The starting design is an antibody Fv set against a largely helical face of a bacterial nucleotidyltransferase.

Target: MTKQEAVLRQMSRAVVRLGDALAQEETEFMRDSAIQRFEFTLDLAWKAVKALLQGKGIACYSPKDCFREAYQQGWIDYDEYWLEMVDLRNLTVHTYKDELARKVYAELPQCLTHLQSLLKSLEHEIQKPPSAANA

Starting design: VH: QVQLQQPGAELVRPGASVKLSCKASGYTFTRAAINWFKQRPDQGLEWIGRINPNVDIIHYNQKFKDKAILTVDRSSSTAYMQLSSLTSEDSAVYYCTRGPLGTSDDDEKNYWGQGTSVTVSS VL: DVVMTQTPLSLPVSLGDQASISCRSSQTFLDRVLRDQLHWYLQKPGQSPKLLIYKLSNRESGVPDRFSGSGSGTDFTLKISRVEAEDLGVYFCSQSLDYTYTFGGGTKLEIK

A model of the two together, with the target as the first chain:
């Protein structure tokens, strides 16, 4: 199993687990679980992008940089929300405050939709046959 | 149905501050970003920044980060931009907008307020 | 920041003429990125800007088919096949590269 395949499998599991948490009735504990799963899933998402870019000889060094490059590769559509999700992830360290936790939780369905779309694009990318060389 | 209501004009003195309002209606205020733009008659349009009204995440144009402060009042569905240390360079029309530029989908369509004309004069 | 250079600054026309407005980006990116992020706005006197063309060549709802957008590389063009009085105003190109917004300096379409 390649590095790219391994990280993408981890991202796939994380996306499913985030979706499972968001499908449950909202409680204080389920909110905390969903936020934690979002943190983990977003971290895996940009690392998956980084791993696939590295296989193309392209480097990215931060989550925002990697999402910008994913857009340039056609793996995601233009959407400011990709960069906002990184800021949202950084904000989660303060979600011990109940008001903030509720606000972050309200963003997570949209985050999940974005992360599912990226996962689908990356899964498609690693299954592409290599470009045929003439000769 | 989406509306962004801005006051028409503000007259202010040099060195003062002004707080411009943008009252949103016709959609769920917390679901779309609010952007702010400056337009001078001979300088075209400049992007000042945007705010996520749900979590108060703000991105500023570097040029404006020491000039503008973006805030929201969720209870009144109103976005605000405070401009400080006003000079004649700040005399302009200021627009608030909902959603990203270049979007035409009904749910994410970009809408513009009518603009507030700020005049800085002695 | 990306600089959008727009020409001409003023474009005098007679009604019924064809008009062409150019916009050039200071940076070169993949064609998809440039096409997806290039938009055209019209601002009529006393009004806020209104979207005309989005993502290079797509007309916004209610925009007549006499408006067309095209381009490649860093060079983009808005064409109006037969100018009507309601088309007069200032045209702006805009680009949303790197999730910041920049505008061309504007082109005033006016009667000769």
């Amino acid at each position: 199993m390649t590095k790219q395949e391994a990280v993408l499998r981890q991202m796939s599991r994380a996306v499913v687990r985030l979706g499972d948490a968001l499908a449950q009735e909202e409680t204080e504990f389920m909110r905390d679980s969903a936020i934690q799963r979002f943190e983990f899933t977003l971290d895996l998402a940009w690392k998956a992008v980084k791993a696939l870019l590295q296989g193309k000889g392209i480097a990215c060094y931060s989550p925002k940089d990697c999402f910008r490059e994913a857009y340039q590769q056609g793996w995601i559509d233009y959407d400011e929300y990709w960069l906002e999700m990184v800021d949202l992830r950084n904000l989660t360290v303060h979600t011990y405050k109940d008001e903030l936790a509720r606000k972050v939780y309200a963003e997570l369905p949209q985050c999940l939709t974005h992360l599912q779309s990226l996962l689908k694009s990356l899964e498609h990318e690693i299954q592409k046959p290599p470009s045929a060389a003439n000769a | 149905q989406v509306q962004l209501q801005q006051p028409g004009a503000e007259l202010v003195r040099p060195g003062a501050s002004v707080k411009l309002s943008c009252k949103a209606s016709g959609y769920t205020f917390t679901r779309a970003a609010i952007n702010w733009f400056k337009q001078r008659p001979d300088q075209g349009l400049e992007w000042i920044g945007r705010i996520n009204p749900n979590v108060d995440i703000i991105h500023y144009n570097q040029k404006f980060k020491d000039k503008a402060i973006l805030t929201v009042d969720r209870s009144s569905s109103t976005a605000y931009m405070q401009l400080s240390s006003l000079t004649s360079e700040d005399s302009a029309v200021y627009y608030c907008t909902r959603g990203p530029l270049g979007t035409s989908d009904d749910d994410e369509k970009n809408y513009w307020g009518q603009g507030t004309s700020v005049t800085v004069s002695s | 920041d990306v600089v959008m250079t727009q020409t001409p600054l003023s474009l005098p026309v007679s009604l019924g003429d064809q008009a062409s407005i150019s916009c050039r980006s200071s940076q070169t990116f993949l064609d998809r990125v440039l096409r997806d992020q290039l938009h055209w706005y019209l601002q009529k006197p006393g009004q806020s800007p209104k979207l005309l063309i989005y993502k290079l060549s797509n007309r916004e709802s209610g925009v007549p088919d006499r408006f067309s957008g095209s381009g490649s590389g860093t060079d983009f063009t808005l064409k109006i096949s037969r100018v009507e009085a309601e088309d007069l105003g200032v045209y702006f190109c805009s680009q949303s590269l790197d999730y910041t917004y920049t505008f061309g300096g504007g082109t005033k379409l006016e009667i000769k």

Every structure here is a prediction, and binding outcomes are inferred from those models, not measured. Numbering is sequential along each chain. Binder residues are labelled heavy or light, and unlabelled residues are the target's.

Heavy CDR-H2 covers Leu88 and Leu91 and hydrogen bonds to Glu84, Asp87 and Glu107. Light CDR-L1 lies against Tyr71 and Gln72, while light CDR-L3 reaches Arg68 and Tyr78. Both chains engage Glu80.

## Step 1

The changes are heavy Asp56Glu, heavy Asp105Ser and light Val33Leu. The valine rests on Tyr71, and neither aspartate makes steady contact. The modelled interface improves, and all three are kept. The leucine reaches Tyr78 as well as Tyr71, while the glutamate grazes Lys103. Fuller aromatic packing may explain the gain, though no change is tested alone.

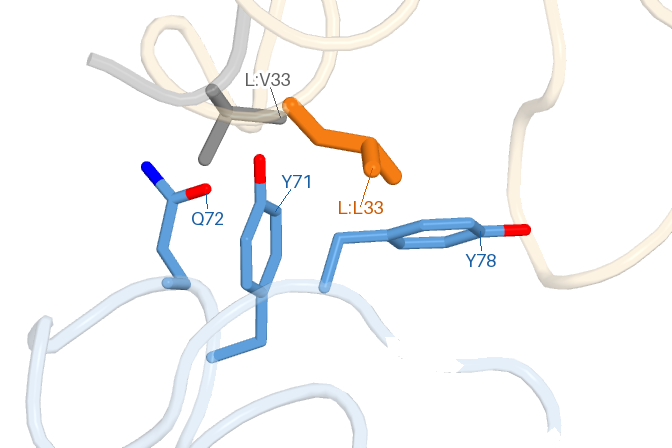
Light Val33Leu, old side chain gray and new orange, with target Tyr71, Gln72 and Tyr78 in blue. The close-ups each come from a single predicted structure, whose polar contacts are dashed; only those that persist from model to model count as bonds in the text.

## Step 2

Heavy His59Asn replaces a hydrogen bond partner of Asp87. Heavy Glu56Leu and light Arg32Leu replace residues that brush Lys103 and Gln72, respectively. The set is predicted to diminish binding sharply and is dropped. The asparagine hardly reaches Asp87 and the leucines find little to touch, so the lost bond may contribute.

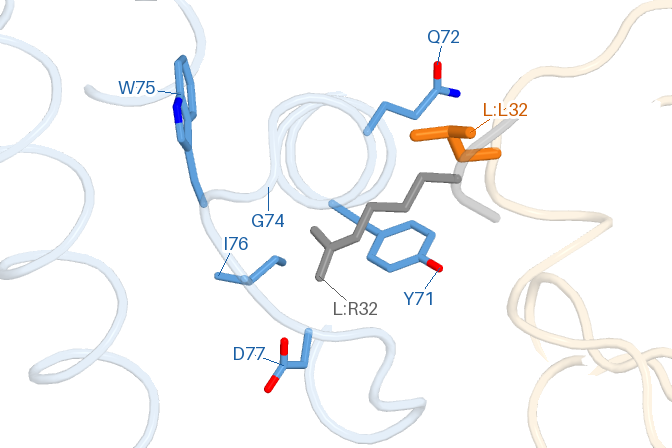
Light Arg32Leu with Tyr71, Gln72 and Gly74.

## Step 3

Heavy Asn54Asp alters a residue bonded to Glu107 and the Lys103 backbone. Light Leu30Asn replaces packing on Gln72, and light Asp98Tyr a salt bridge to Arg68. The modelled interface deteriorates badly, and nothing is kept. No reliable pose emerges, so repulsion between the new aspartate and Glu107 is only a guess.

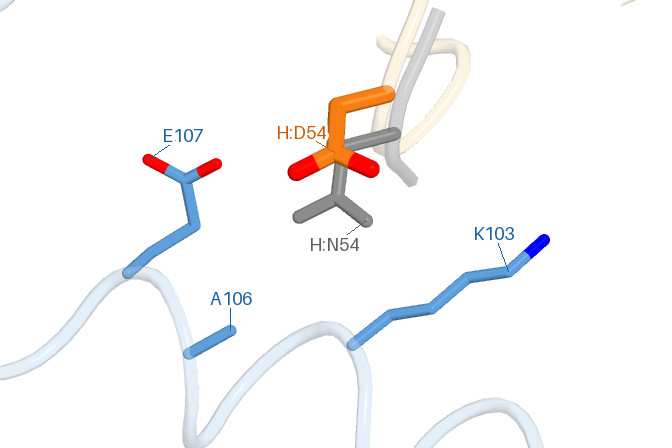
Heavy Asn54Asp with Lys103, Ala106 and Glu107.

## Step 4

This step combines heavy Val55Pro, heavy Glu56Arg and light Leu33Ser. The valine sits against Leu88, Lys103 and Val104, the glutamate grazes Lys103, and the leucine covers Tyr71 and Tyr78. The trio is predicted to diminish binding greatly and is discarded. The binder cannot be placed confidently, perhaps because two hydrophobic patches are disturbed at once.

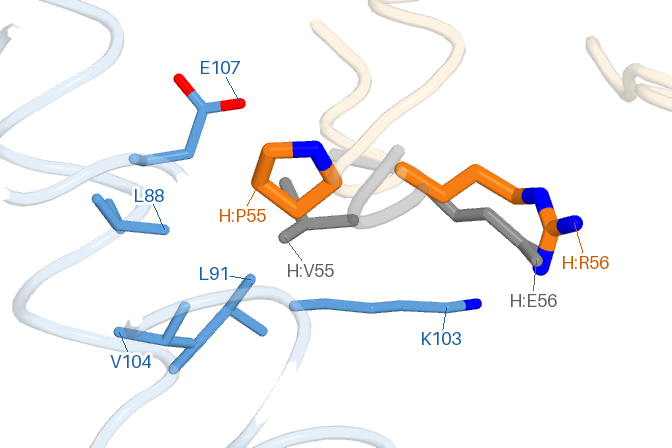
Heavy Val55Pro and Glu56Arg with target Leu88, Lys103 and Val104.

## Step 5

Light Asp31Glu, light Gln37Arg and light Tyr101Phe alter residues that respectively brush Gln72, lean on Tyr78 and hydrogen bond to Glu80. The modelled interface deteriorates, leaving step 1's as the best design so far. All three contacts fade. Phenylalanine lacks the hydroxyl that bonds Glu80, which is probably part of the cost.

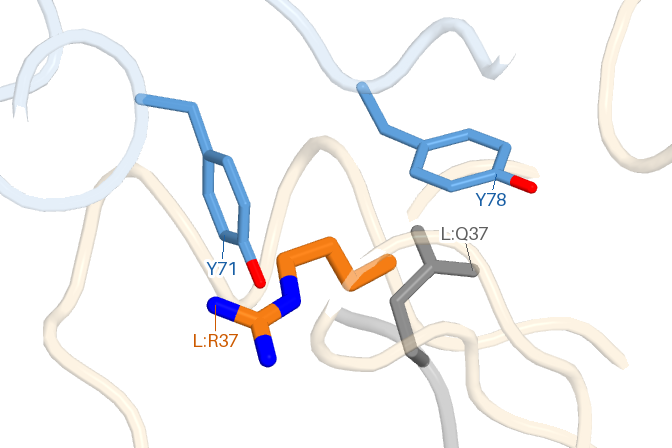
Light Gln37Arg with Tyr71 and Tyr78.

## Step 6

Heavy Thr103Ser and light Leu97Phe replace residues without lasting target contact. The pair is predicted to boost binding and is carried forward. The phenylalanine just reaches Arg68 and Tyr78, and the serine stays clear. Such faint contacts do not explain the gain.

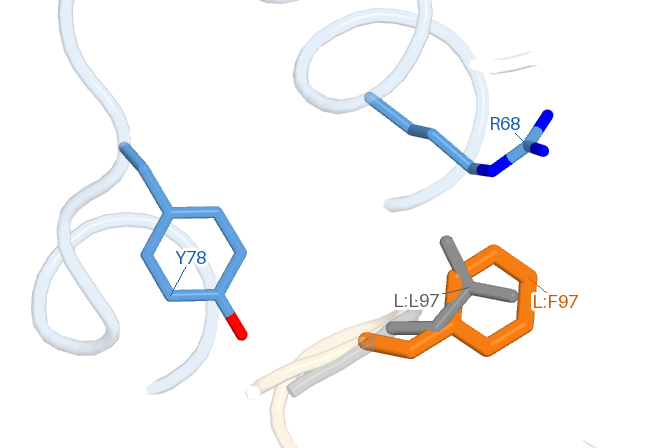
Light Leu97Phe with Arg68 and Tyr78.

## Step 7

Heavy His59Ile comes with light Ser96Trp. The histidine touches Leu83 and bonds to Asp87, and the serine lies against Tyr78. Against step 6, the modelled interface deteriorates steeply, so both are dropped. Isoleucine retains only Leu83. Tryptophan contacts Tyr71, Tyr78 and Glu80, but light Arg32 and light Tyr99 each lose a hydrogen bond. Crowding and the missing Asp87 bond are both plausible causes.

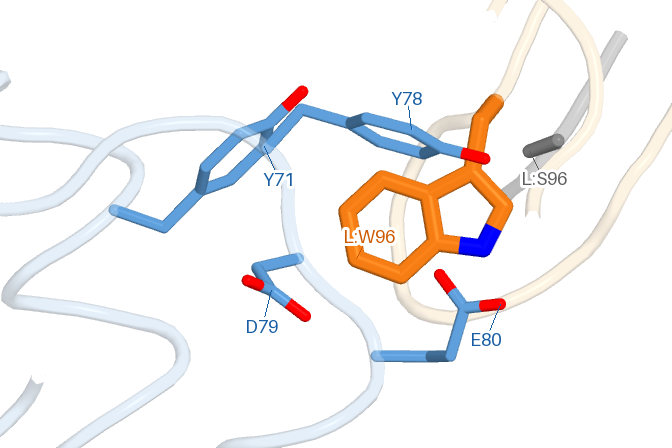
Light Ser96Trp with Tyr71, Tyr78 and Glu80.

## Step 8

Next come heavy Ile57Tyr and light Tyr99Arg. The isoleucine covers Asp87, Leu88 and Leu91, while the old tyrosine touches Asp79, Glu80 and Leu83 and bonds to Tyr78 through its backbone. This pair is predicted to diminish binding markedly and is rejected. The arginine forms salt bridges with Glu84 and Asp87 but approaches Lys64, and the new tyrosine misses Leu88. The pose shifts, suggesting that poorer fit and repulsion outweigh the bridges.

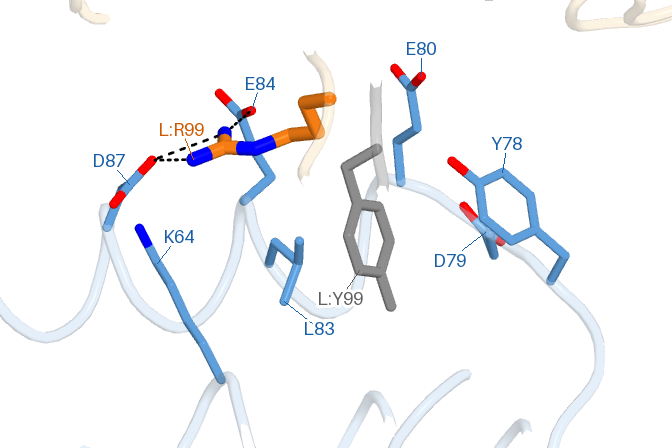
Light Tyr99Arg with Lys64, Glu84 and Asp87.

## Step 9

Heavy Arg50Tyr and light Tyr101His replace Glu80's salt bridge and hydrogen bond partners, and heavy Ile57Phe enlarges the residue over Leu88 and Leu91. The modelled interface deteriorates severely, and none is retained. In a shifted pose, the new tyrosine bonds to Glu84 and the phenylalanine adds packing there, while the histidine sits idle. Losing both bonds to Glu80 probably hurts.

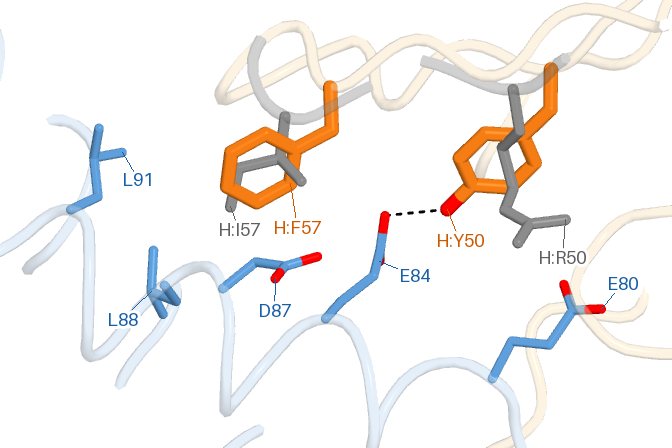
Heavy Ile57Phe and Arg50Tyr with target Glu80, Glu84 and Leu88.

## Step 10

Light Arg32Pro replaces a residue that pairs with Asp77 and bonds to the Tyr71 and Ile76 backbones. Heavy Ile58Thr and heavy Leu101Ile alter residues without steady contacts. The combination is predicted to diminish binding and is set aside. The pose moves and no new residue holds the target, likely reflecting the loss of the arginine's polar network.

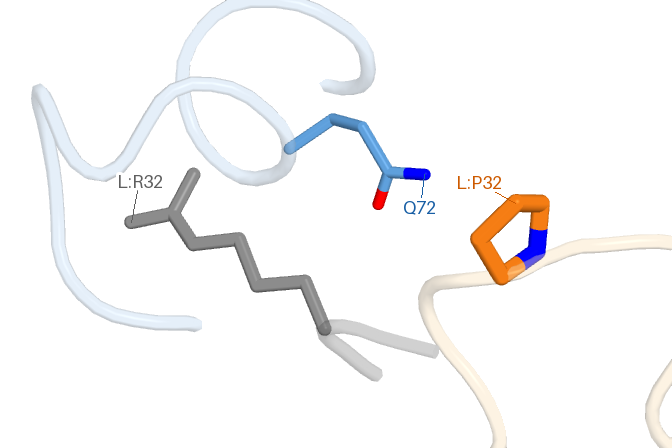
Light Arg32Pro with Gln72, the old binder overlaid on the new pose.

## Step 11

Light Ser96Tyr and light Asp98Glu enlarge the residues touching Tyr78 and pairing with Arg68, respectively. The modelled interface deteriorates greatly, and both are discarded. The tyrosine meets Tyr78 and Glu80, and the glutamate keeps the bridge, but the heavy chain loses packing on Glu80, Leu83 and Leu88. Added bulk may nudge it away.

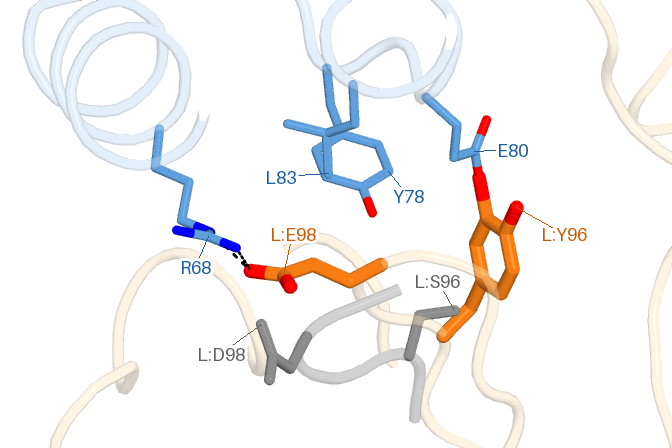
Light Asp98Glu and Ser96Tyr with target Arg68, Tyr78 and Glu80, the old binder overlaid on the new pose.

## Step 12

Heavy Val55Leu and heavy Ile57Val alter both residues on Leu88, and light Tyr99Phe alters one lying across Asp79, Glu80 and Leu83. Together they are predicted to diminish binding substantially and are dropped. The leucine trades Val104 for Leu91, and the valine keeps only Asp87. The phenylalanine spreads its contacts, but light CDR-L1 loses some. These patches seem sensitive to exact shape.

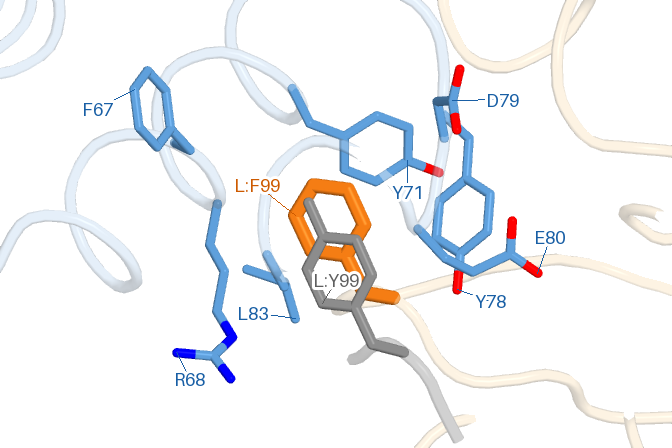
Light Tyr99Phe with Arg68, Tyr78, Glu80 and Leu83.

## Step 13

Heavy Asn52Gly replaces a hydrogen bond partner of Glu107, and light Leu30Phe a residue resting on Gln72. The modelled interface deteriorates sharply, so neither stays. The ring adds Arg68, but glycine makes no contact and heavy-chain packing on Glu80 and Leu83 lapses. A lost bond and a looser heavy CDR-H2 could be responsible.

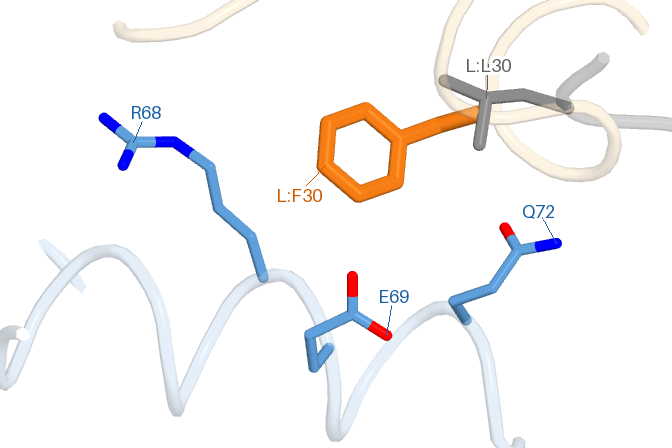
Light Leu30Phe with Arg68, Glu69 and Gln72.

## Step 14

Heavy Arg50Tyr and heavy Asn54Asp replace partners of Glu80 and of Lys103 and Glu107, respectively. Light Phe29His alters a ring skimming Arg68 and Gln72. The set is predicted to diminish binding greatly, and step 6's remains the best design so far. There is no dependable pose to read. Step 3 shares this result and heavy Asn54Asp, which casts suspicion on that change without isolating it.

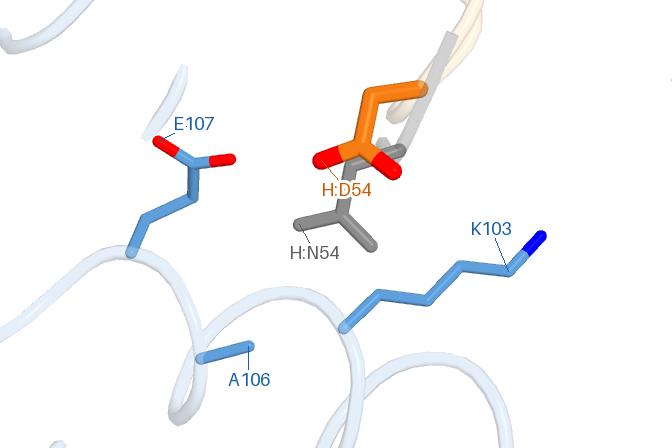
Heavy Asn54Asp with Lys103, Ala106 and Glu107.

## Step 15

The changes are heavy Gly99Arg, light Asp31Ser and light Ser96Lys. Of the old residues, only the serine has a steady contact, with Tyr78. The modelled interface improves, and all three are kept. In a shifted pose, both arginine and lysine form salt bridges with Glu80, and the new serine bonds to Gln72. Charge pairing may be why lysine is accommodated at light position 96, unlike the aromatic rings, though credit cannot be divided.

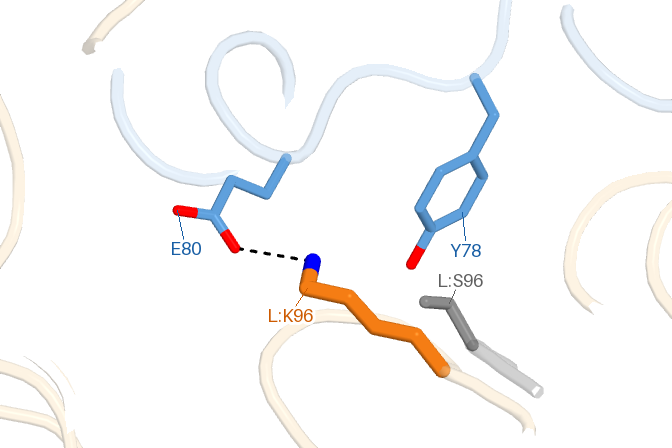
Light Ser96Lys with Tyr78 and Glu80.

## Step 16

Heavy Arg50Gly replaces a residue now bridging Glu80 and Glu84, heavy Ser103Asp one grazing Asp79, and light Asp98Thr the partner of Arg68. Relative to step 15, this is predicted to diminish binding steeply and is rejected. Glycine touches nothing, threonine offers Arg68 only a hydrogen bond, and aspartate bonds to His114 but sits near Asp79. Poorer charge matching is the likely cause.

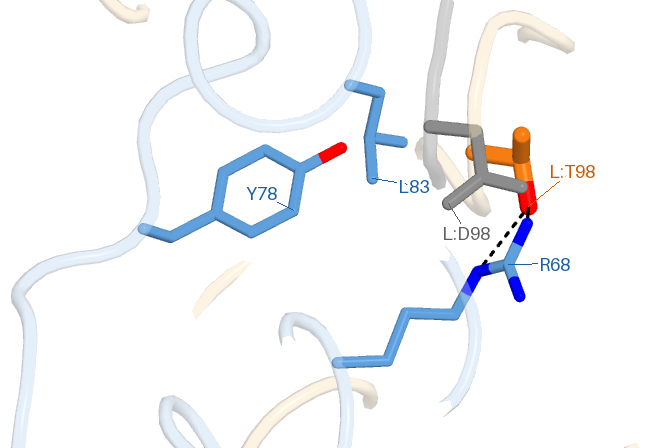
Light Asp98Thr with Arg68, Tyr78 and Leu83.

## Step 17

Heavy Arg50Pro replaces the same bridging arginine. Heavy Leu101Trp alters a residue brushing Glu84, Glu107 and Gln110, and light Leu33Ser one covering Tyr71 and Tyr78. The modelled interface deteriorates, and the set is dropped. Proline makes no contact, and serine keeps only a backbone bond to Tyr71. The tryptophan settles on Tyr81, which apparently does not compensate.

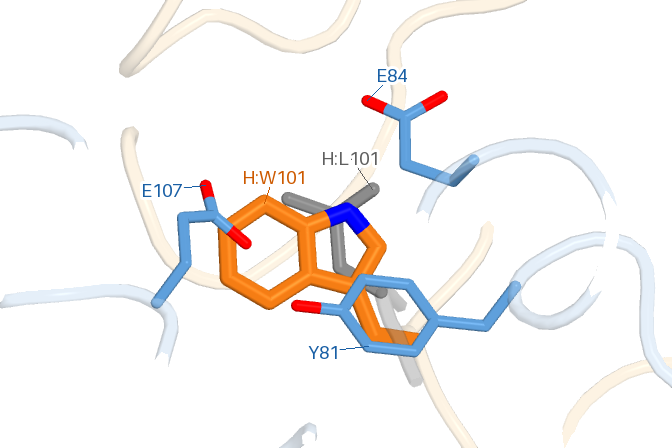
Heavy Leu101Trp with Tyr81, Glu84 and Glu107.

## The resulting design

Step 15 gives the best design overall, with a confidently modelled interface much improved from the start. It carries heavy Asp56Glu, Gly99Arg, Thr103Ser and Asp105Ser, and light Asp31Ser, Val33Leu, Ser96Lys and Leu97Phe.

Final design: VH: QVQLQQPGAELVRPGASVKLSCKASGYTFTRAAINWFKQRPDQGLEWIGRINPNVEIIHYNQKFKDKAILTVDRSSSTAYMQLSSLTSEDSAVYYCTRRPLGSSSDDEKNYWGQGTSVTVSS VL: DVVMTQTPLSLPVSLGDQASISCRSSQTFLSRLLRDQLHWYLQKPGQSPKLLIYKLSNRESGVPDRFSGSGSGTDFTLKISRVEAEDLGVYFCSQKFDYTYTFGGGTKLEIK

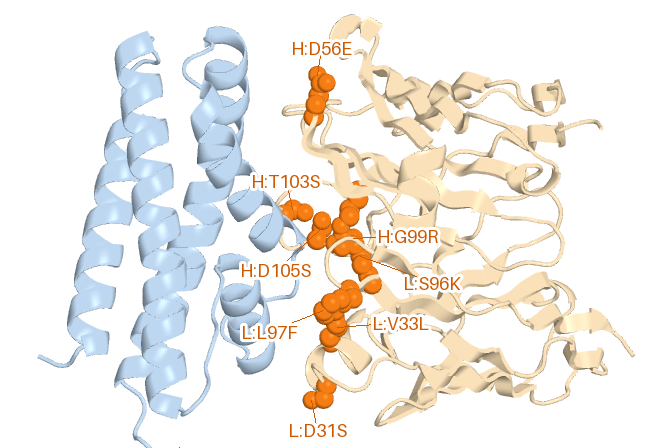
The final complex, target pale blue and binder pale orange, with changed side chains as orange spheres.

## What the target wants

Because changes always come in groups, preferences at single positions are inferences. The predictions favor positive side chains around Glu80, at heavy 50, heavy 99 and light 96, and aspartate at light 98 facing Arg68. They favor hydrogen bond donors toward Glu84, Glu107 and Asp87, supplied by heavy Asn52, heavy Asn54 and heavy His59, with light Arg32 holding the loop at Asp77. Aliphatic residues suit the hydrophobic patches: heavy Val55 and heavy Ile57 on Leu88 and Leu91, and light Leu33 on Tyr71 and Tyr78.

The predictions disfavor removing heavy Arg50, placing acids beside Glu107 or Asp79, and putting aromatic rings at heavy 57 or light 96. Extra contacts from a larger side chain rarely pay in these models when established ones are lost elsewhere.